# Lecture Notes: Redesigning a Minibinder One Mutant at a Time

The target is an ATP-grasp domain-containing protein from an unclassified member of the Lachnospiraceae, and the binder is a 73-residue minibinder.

Target sequence: MENSFRYEDEVVIEEYIKGREFACGVIDGEALPPIEIIPKTGFFDYANKYQDGATEEVCPANISEEISERMKELTVRAFHALKLNVYSRADFLLDEKGNLYCLEVNTLPGMTAASLLPKEANVAGIAYGDLCELIIKKSLEARYE

Starting binder sequence: SPEEERLNRAYEMVLEDMKKEGVEEEYIELYKIAFKNIPSIDKKYELILMFVQMLEQGEFDKDAILNFPEKNQ

Predicted structure:
Amino acid sequence: MENSFRYEDEVVIEEYIKGREFACGVIDGEALPPIEIIPKTGFFDYANKYQDGATEEVCPANISEEISERMKELTVRAFHALKLNVYSRADFLLDEKGNLYCLEVNTLPGMTAASLLPKEANVAGIAYGDLCELIIKKSLEARYE
Amino acid sequence: SPEEERLNRAYEMVLEDMKKEGVEEEYIELYKIAFKNIPSIDKKYELILMFVQMLEQGEFDKDAILNFPEKNQ
Repeated sequence: MENSFRYEDEVVIEEYIKGREFACGVIDGEALPPIEIIPKTGFFDYANKYQDGATEEVCPANISEEISERMKELTVRAFHALKLNVYSRADFLLDEKGNLYCLEVNTLPGMTAASLLPKEANVAGIAYGDLCELIIKKSLEARYE
Repeated sequence: SPEEERLNRAYEMVLEDMKKEGVEEEYIELYKIAFKNIPSIDKKYELILMFVQMLEQGEFDKDAILNFPEKNQ
């Protein structure tokens, strides 16, 4: 059933917390529009779980402005509290009661054009090439501070 | 094209930084070879970012470099 593939994932299905999943990126201290990750079926299909096209991603996420702003605020707070530089991505779960849980902060998020953070940036008007150049420039600059 | 010029500038910035930081010649050569052989502009950016991350961590992963995905696009 589960493989001890990765960590927490052996966390076993019965401990799965029900809710909607989101990510929110931050670049140089400014949050990007949150993105929601939605399984394409209401039923989890094991064969397609990790395949490209197994989820639908909606950005900006279809959530209230209040929840969106809370998510952005938490993302920026985590970025500063962990003293991160340049960029990161925080992953969230929103439960049925409206509680937000930050599941992790990824300091090396995926950066393909199809990855979450670049999609958020695109919605904010930052084309992929511009995003990459910005991150590269800022990352090199941060090493000398 | 302007897009390619921007990409090449990013490539050169990282290459020069690796040289300045004293990165082993083996990794510098792997960077050059991989960049040359990748056909996609987006994939070239991914390669450059991977090397930036390794510079930031202070640690180079030869297997990750050698297995960097290449896709026809």

Nothing here was tested at the bench: the structures and the effects on binding are all computed predictions.

## 1. Arg9→Lys, Val14→Ser, Glu46→His

The first mutant changed two residues on the binder's helix 1, Arg9→Lys and Val14→Ser, and one on helix 3, Glu46→His. It was far inferior to the starting design by the score, so the start remained the running best. Arg9 had only brushed the target's Glu133, and Val14 its Ile136 and Leu140; neither replacement kept a steady contact. His46 still touched the target's Thr112 and added Met111. Swapping greasy valine for polar serine beside Ile136 and Leu140 may have hurt, but the three mutations were not separated.

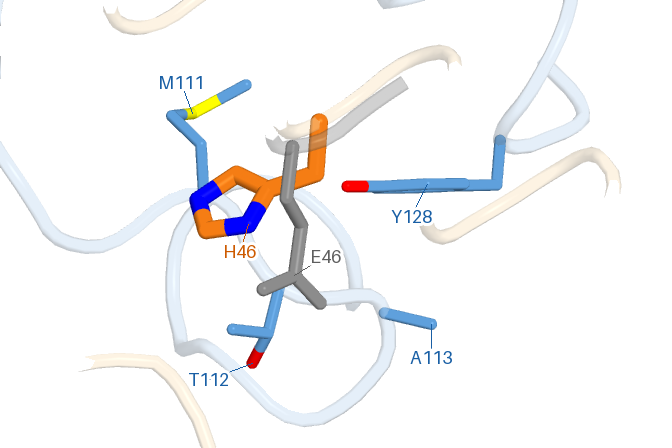
Glu46→His beside the target's Met111, Thr112, Ala113 and Tyr128, with the old side chain in gray, the new one in orange and the target's residues in blue. Dashes in these pictures mark polar contacts in a single prediction; the text counts only contacts that most of the models share.

## 2. Asp17→Glu

This mutant lengthened one acidic side chain on the binder's helix 1. By the score it was superior, and Glu17 was carried forward in the new running best. Asp17 had touched the target's Leu140, formed a salt bridge with Arg143 and hydrogen-bonded to Tyr144. Glu17 kept all of that and also packed against Arg143 and Tyr144. The likely reason is reach: glutamate carries the same charge on a longer side chain.

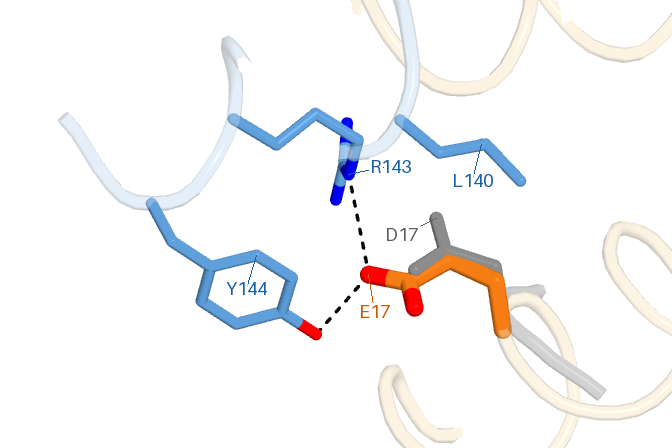
Asp17→Glu beside the target's Leu140, Arg143 and Tyr144.

## 3. Glu17→Tyr, Val52→Leu, Gln53→Phe

Here one helix 1 residue and two neighbors on helix 3 all became larger or more aromatic. The score put this mutant far below the running best, which was kept. Tyr17 still touched the target's Leu140 and Tyr144 but lost the salt bridge to Arg143. Leu52 gained contact with Ser139 and Leu140, while Phe53 stayed on Leu108, as Gln53 had. The binder's Leu55 also let go of Arg143. Losing a negative charge opposite Arg143 is a plausible cause, though the mutations came as a set.

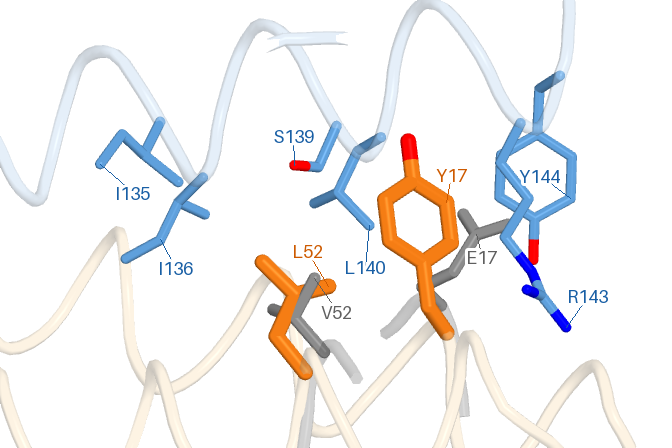
Glu17→Tyr and Val52→Leu beside the target's Ile135, Ile136, Ser139, Leu140, Arg143 and Tyr144.

## 4. Asp42→Glu

The same lengthening, aspartate to glutamate, was now made near the start of the binder's helix 3. This time the mutant was inferior by the score, and Asp42 stayed. Asp42 had rested on the target's Tyr128; Glu42 did too, and reached Ala113 as well. Other binder residues even gained contacts, among them a hydrogen bond from Gln53 to the target's Tyr87. The contacts therefore do not explain the drop, a reminder that more contacts need not mean a better predicted binder.

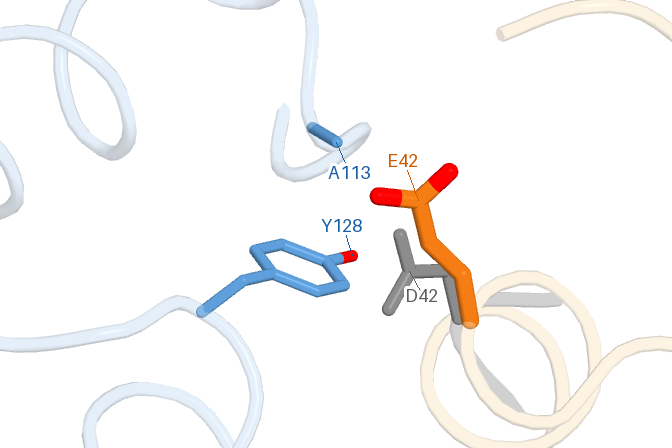
Asp42→Glu beside the target's Ala113 and Tyr128.

## 5. Ile48→Asp

On helix 3 of the binder, a greasy side chain was exchanged for a charged one. The two designs were about equal by the score, and the running best kept Ile48. Both Ile48 and Asp48 touched the target's Ile136. Around them, contacts were traded: the binder's Tyr45 gained Tyr128 and Val52 gained Leu140, while Met13 lost Leu140 and Leu49 lost Cys132. A charge against isoleucine would usually be unwelcome, so the small effect suggests that this spot is not tightly buried.

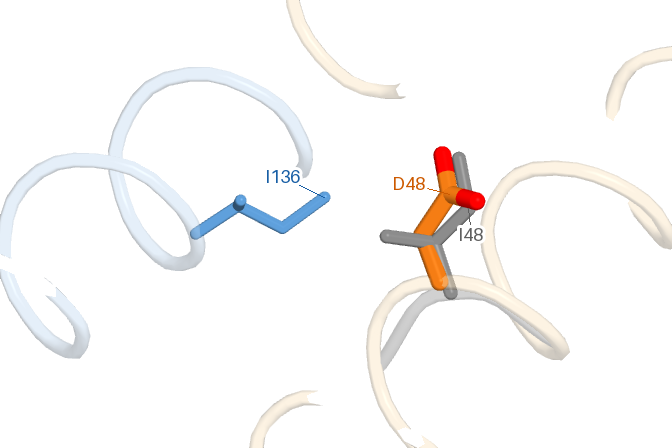
Ile48→Asp beside the target's Ile136.

## 6. Glu46→His

One mutation from the first mutant returned, now alone and alongside Glu17. It was inferior by the score, so Glu46 remained. Histidine again covered the target's Met111 as well as Thr112, where glutamate touched only Thr112. Elsewhere, the binder's Arg6 gained a hydrogen bond to the backbone of Gly129, and Gln53 gained one to Tyr87. Nothing in these contacts accounts for the loss. The test does show that histidine at 46 is unfavorable by itself in this background.

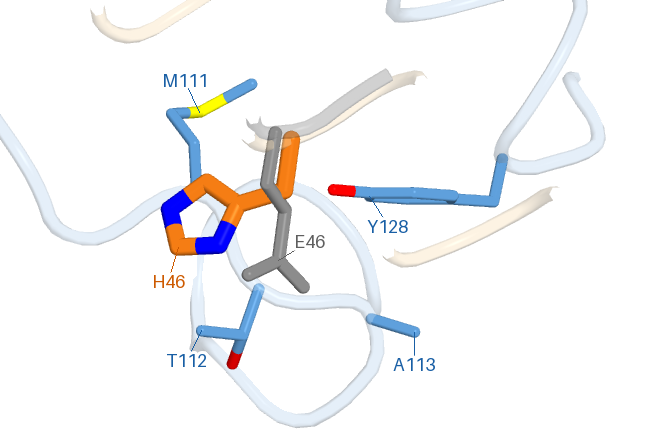
Glu46→His, tested alone, beside the target's Met111, Thr112, Ala113 and Tyr128.

## 7. Glu17→Pro, Lys20→Glu

Both mutations fell on the binder's helix 1, near the target's Arg143 and Tyr144. The result was far inferior to the running best by the score, and neither was kept. Pro17 merely grazed Tyr144, giving up the contacts with Leu140 and Arg143, salt bridge included. Lys20 had been marginal, and Glu20 made no steady contact. The binder's Glu21 also lost its packing on Arg143. Proline tends to disrupt helices and carries no charge to offer Arg143, so it is the likelier culprit, though not a proven one.

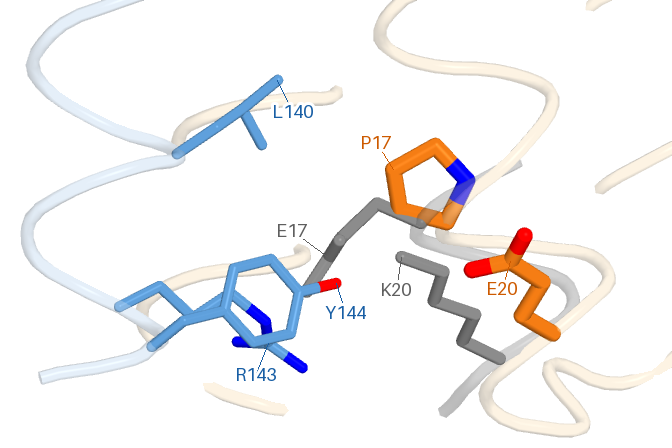
Glu17→Pro and Lys20→Glu beside the target's Leu140, Arg143 and Tyr144.

## 8. Tyr45→His, Leu55→Glu, Glu56→Pro

Three helix 3 residues changed together in this mutant. By the score it fell far short of the running best, which stood. Before, the binder's Tyr45 had packed on the target's Gly129 and Cys132, Leu55 had held Arg143 through packing and a backbone hydrogen bond, and Glu56 had only grazed Arg143. Afterward the model could not place the binder reliably, so no new contacts can be read. Proline within a helix and the loss of two greasy side chains may each have contributed.

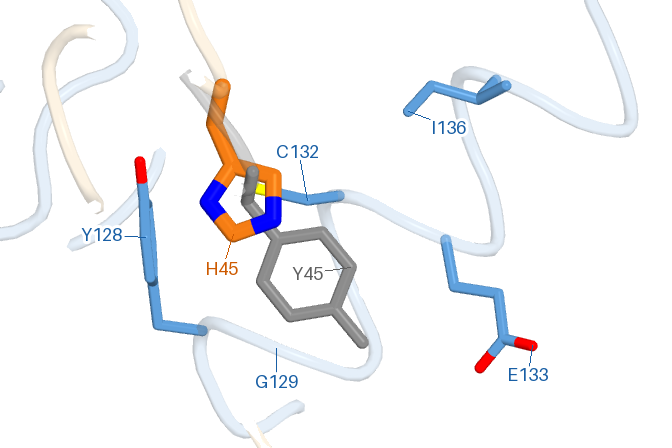
Tyr45→His beside the target's Tyr128, Gly129, Cys132, Glu133 and Ile136.

## 9. Ile33→Thr, Glu56→Asn

This mutant paired a helix 2 mutation with one near the end of the binder's helix 3. It was superior by the score, and both Thr33 and Asn56 entered the running best. Residue 33 made no steady target contact before or after. Glu56 had scarcely met the target's Arg143; Asn56 packed on it, hydrogen-bonded to it, and formed another hydrogen bond to the backbone of Ser139. Those new polar contacts may explain the gain, but the pair was never split, so Thr33 could have helped in some other way.

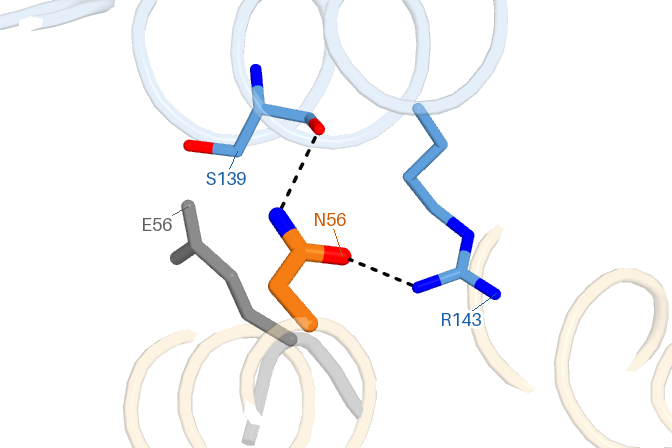
Glu56→Asn beside the target's Ser139 and Arg143.

## 10. Asp42→Glu, Tyr45→Lys, Glu46→Lys

Three positions along one stretch of the binder's helix 3 were altered, two of them to lysine. The score placed this mutant far below the running best, and none of the three was adopted. Asp42 had contacted the target's Tyr128, Tyr45 had packed on Gly129, Cys132 and Ile136, and Glu46 had touched Thr112. The model gave no trustworthy placement for the mutant. Replacing an aromatic ring with a charged chain at 45 probably cost packing, but the share of each mutation is unknown.

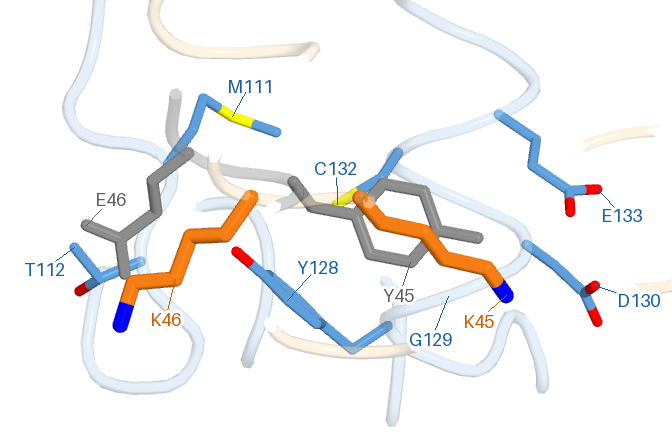
Tyr45→Lys and Glu46→Lys beside the target's Met111, Thr112, Tyr128, Gly129, Asp130, Cys132 and Glu133.

## 11. Arg6→Lys, Asp42→Asn, Gln53→His

One helix 1 residue and two helix 3 residues of the binder were mutated. The mutant was superior by the score, and Lys6, Asn42 and His53 all joined the running best. Lys6 kept the salt bridge to the target's Asp130 and its packing on Glu133, but lost a salt bridge to Glu133. Asn42 still rested on Tyr128, and His53 on Leu108. With so little change in contacts, the structure does not show where the gain came from, and no single mutation can claim it.

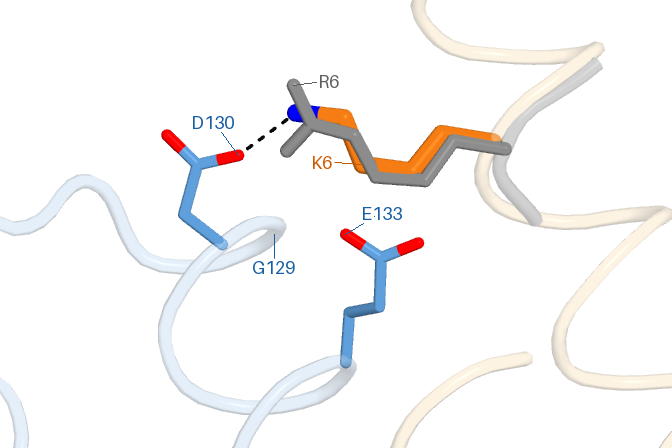
Arg6→Lys beside the target's Gly129, Asp130 and Glu133.

## 12. Glu46→Gln, Asn56→Met

Both mutations lay on the binder's helix 3. By the score this mutant was inferior, so Glu46 and Asn56 stayed. Gln46 touched the target's Thr112 just as glutamate had. Met56 packed on Ser139 and Arg143 but gave up both hydrogen bonds that Asn56 had made there. The binder's Glu17 also lost some packing on Arg143. Trading a polar side chain for a greasy one may have been the cost, although the change at 46 cannot be excluded.

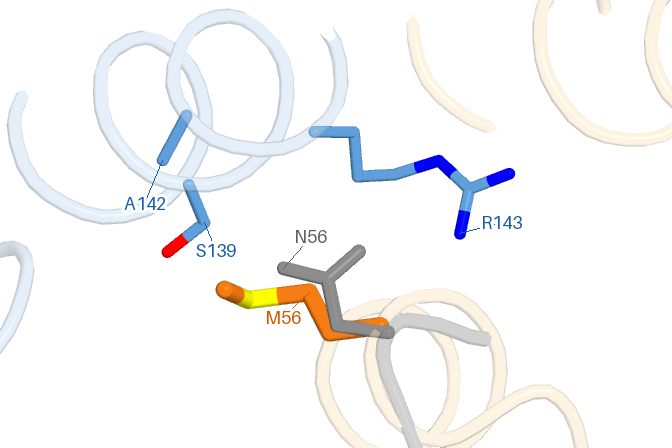
Asn56→Met beside the target's Ser139, Ala142 and Arg143.

## 13. Glu17→Gln, Leu49→Phe

This mutant removed a charge from the binder's helix 1 and put a bulkier ring on helix 3. It proved far inferior by the score, and the running best was unchanged. Gln17 held on to the target's Leu140 and Tyr144 but lost both salt bridge and packing at Arg143. Phe49 touched the same four residues as Leu49: Met111, Cys132, Ile135 and Ile136. The missing charge is a reasonable suspect, yet a tight fit around Phe49 could also have mattered.

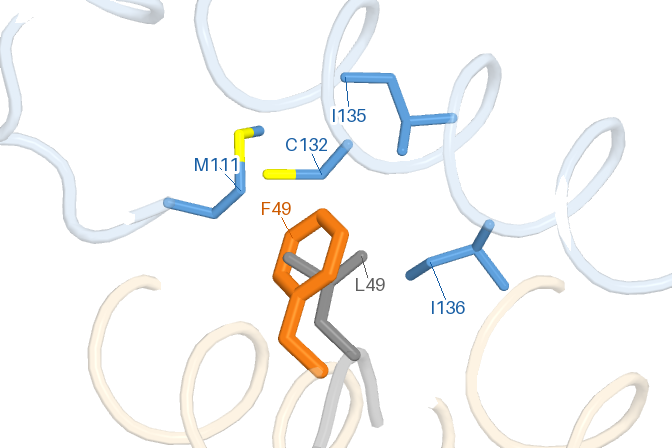
Leu49→Phe beside the target's Met111, Cys132, Ile135 and Ile136.

## 14. Glu17→Asp, Glu21→Ser, Asn42→Ser

Two acidic residues on the binder's helix 1 and one polar residue on helix 3 were shortened. The mutant was inferior by the score and was set aside. Asp17 kept its salt bridge with the target's Arg143 but no longer packed on it. Ser21 replaced a second salt bridge to Arg143 with a hydrogen bond, and Ser42 still touched Tyr128. Less negative charge near Arg143 is one likely reason, with the three effects left unseparated.

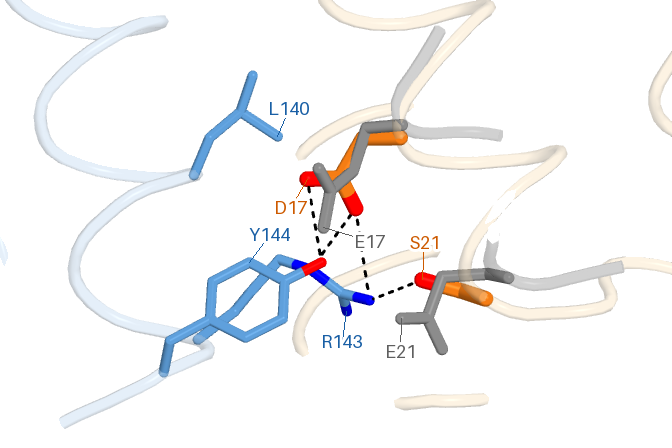
Glu17→Asp and Glu21→Ser beside the target's Leu140, Arg143 and Tyr144.

## 15. Lys6→Arg

This single mutation restored the original arginine on the binder's helix 1. The score was about the same, and Lys6 was retained. Arg6 kept the salt bridge with the target's Asp130 and packed on it, while contact with Glu133 was lost. Both side chains are positively charged, which probably explains why they were interchangeable. It also suggests that Lys6 was not the main source of the gain when it arrived with Asn42 and His53.

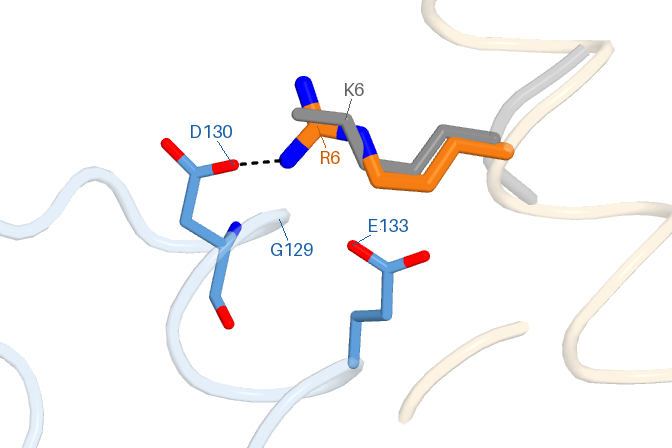
Lys6→Arg beside the target's Gly129, Asp130 and Glu133.

## 16. Lys6→Asn

The same position now received a shorter, uncharged side chain. Again the mutant roughly matched the running best by the score, and Lys6 stayed. Asn6 still packed on the target's Glu133, but the salt bridge to Asp130 was gone. Apparently that salt bridge added little to the predicted binding, perhaps because it sits where water can compete for the charges.

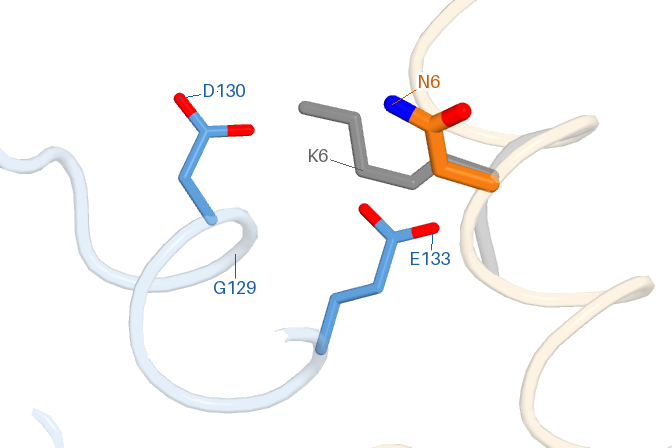
Lys6→Asn beside the target's Gly129, Asp130 and Glu133.

## 17. Lys6→Arg, Val14→Ala, Asn56→Ser

Two mutations on the binder's helix 1 were joined by one on helix 3. This mutant was far inferior by the score, and the running best held. Arg6 made salt bridges with the target's Asp130 and Glu133. Ala14 brushed only Leu140, where Val14 had also brushed Ile136, and Ser56 lost every steady contact with Ser139 and Arg143. Since Lys6→Arg was neutral alone, the trouble more likely lay in the two smaller side chains, separately or together.

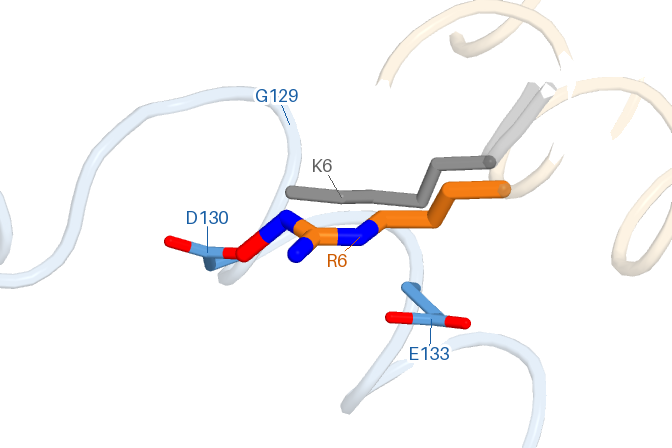
Lys6→Arg, from the triple mutant, beside the target's Gly129, Asp130 and Glu133.

## 18. Asn56→Asp

The last mutant changed only residue 56 on the binder's helix 3. It was about equal to the running best by the score, and Asn56 was kept. Asp56 merely grazed the target's Arg143, without the hydrogen bonds to Arg143 and the Ser139 backbone. The contacts do not explain why so little was lost, and they weaken the case that those bonds drove the earlier gain.

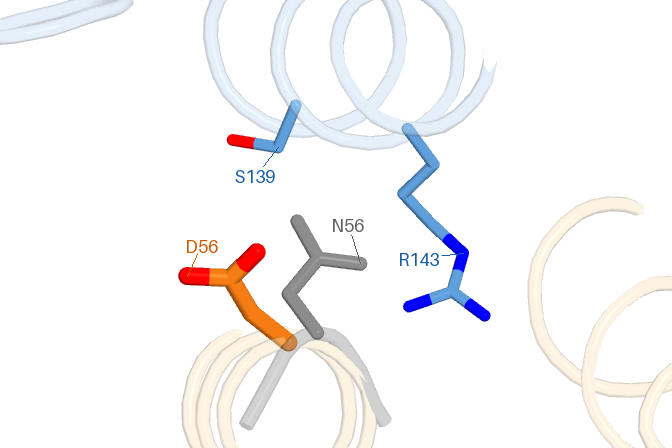
Asn56→Asp beside the target's Ser139 and Arg143.

The overall best was therefore the mutant from section 11, which carries Lys6, Glu17, Thr33, Asn42, His53 and Asn56. It was far superior to the starting design by the score.

Final binder sequence: SPEEEKLNRAYEMVLEEMKKEGVEEEYIELYKTAFKNIPSINKKYELILMFVHMLNQGEFDKDAILNFPEKNQ

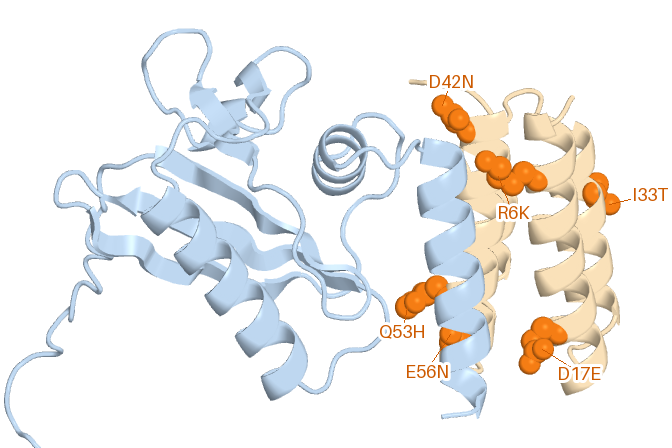
The whole final complex, with the target in pale blue, the binder in pale orange and the side chains that differ from the start as orange spheres.

## What this target wants from a binder

The predictions favor a negative charge with reach facing the target's Arg143. Glu17 was superior to Asp17 when tested alone, and every later replacement there came in an inferior mutant, always with other mutations. Glu21 supports the same site, though its one replacement was also part of a group.

On helix 3, the predictions favor keeping Tyr45 against Gly129 and Cys132, and Leu49 in the greasy patch of Met111, Cys132, Ile135 and Ile136. Their replacements appeared only in far inferior groups, so the evidence is suggestive. The same caution applies to Val14, where smaller side chains fared badly in company.

Glu46 is best left alone: histidine was inferior by itself, and glutamine and lysine appeared only in inferior groups. At 42, a short polar side chain over Tyr128 is favored. Glutamate was inferior to aspartate there, and asparagine arrived in a superior group. His53 came with it, its own share unknown.

Some positions are forgiving. Lysine, arginine and asparagine were about equal at 6, as were isoleucine and aspartate at 48, and asparagine and aspartate at 56. Methionine and serine at 56 appeared only in inferior groups. What to avoid, then, is losing charge opposite Arg143, placing proline within the contacting helices, and judging a mutation by its number of contacts alone.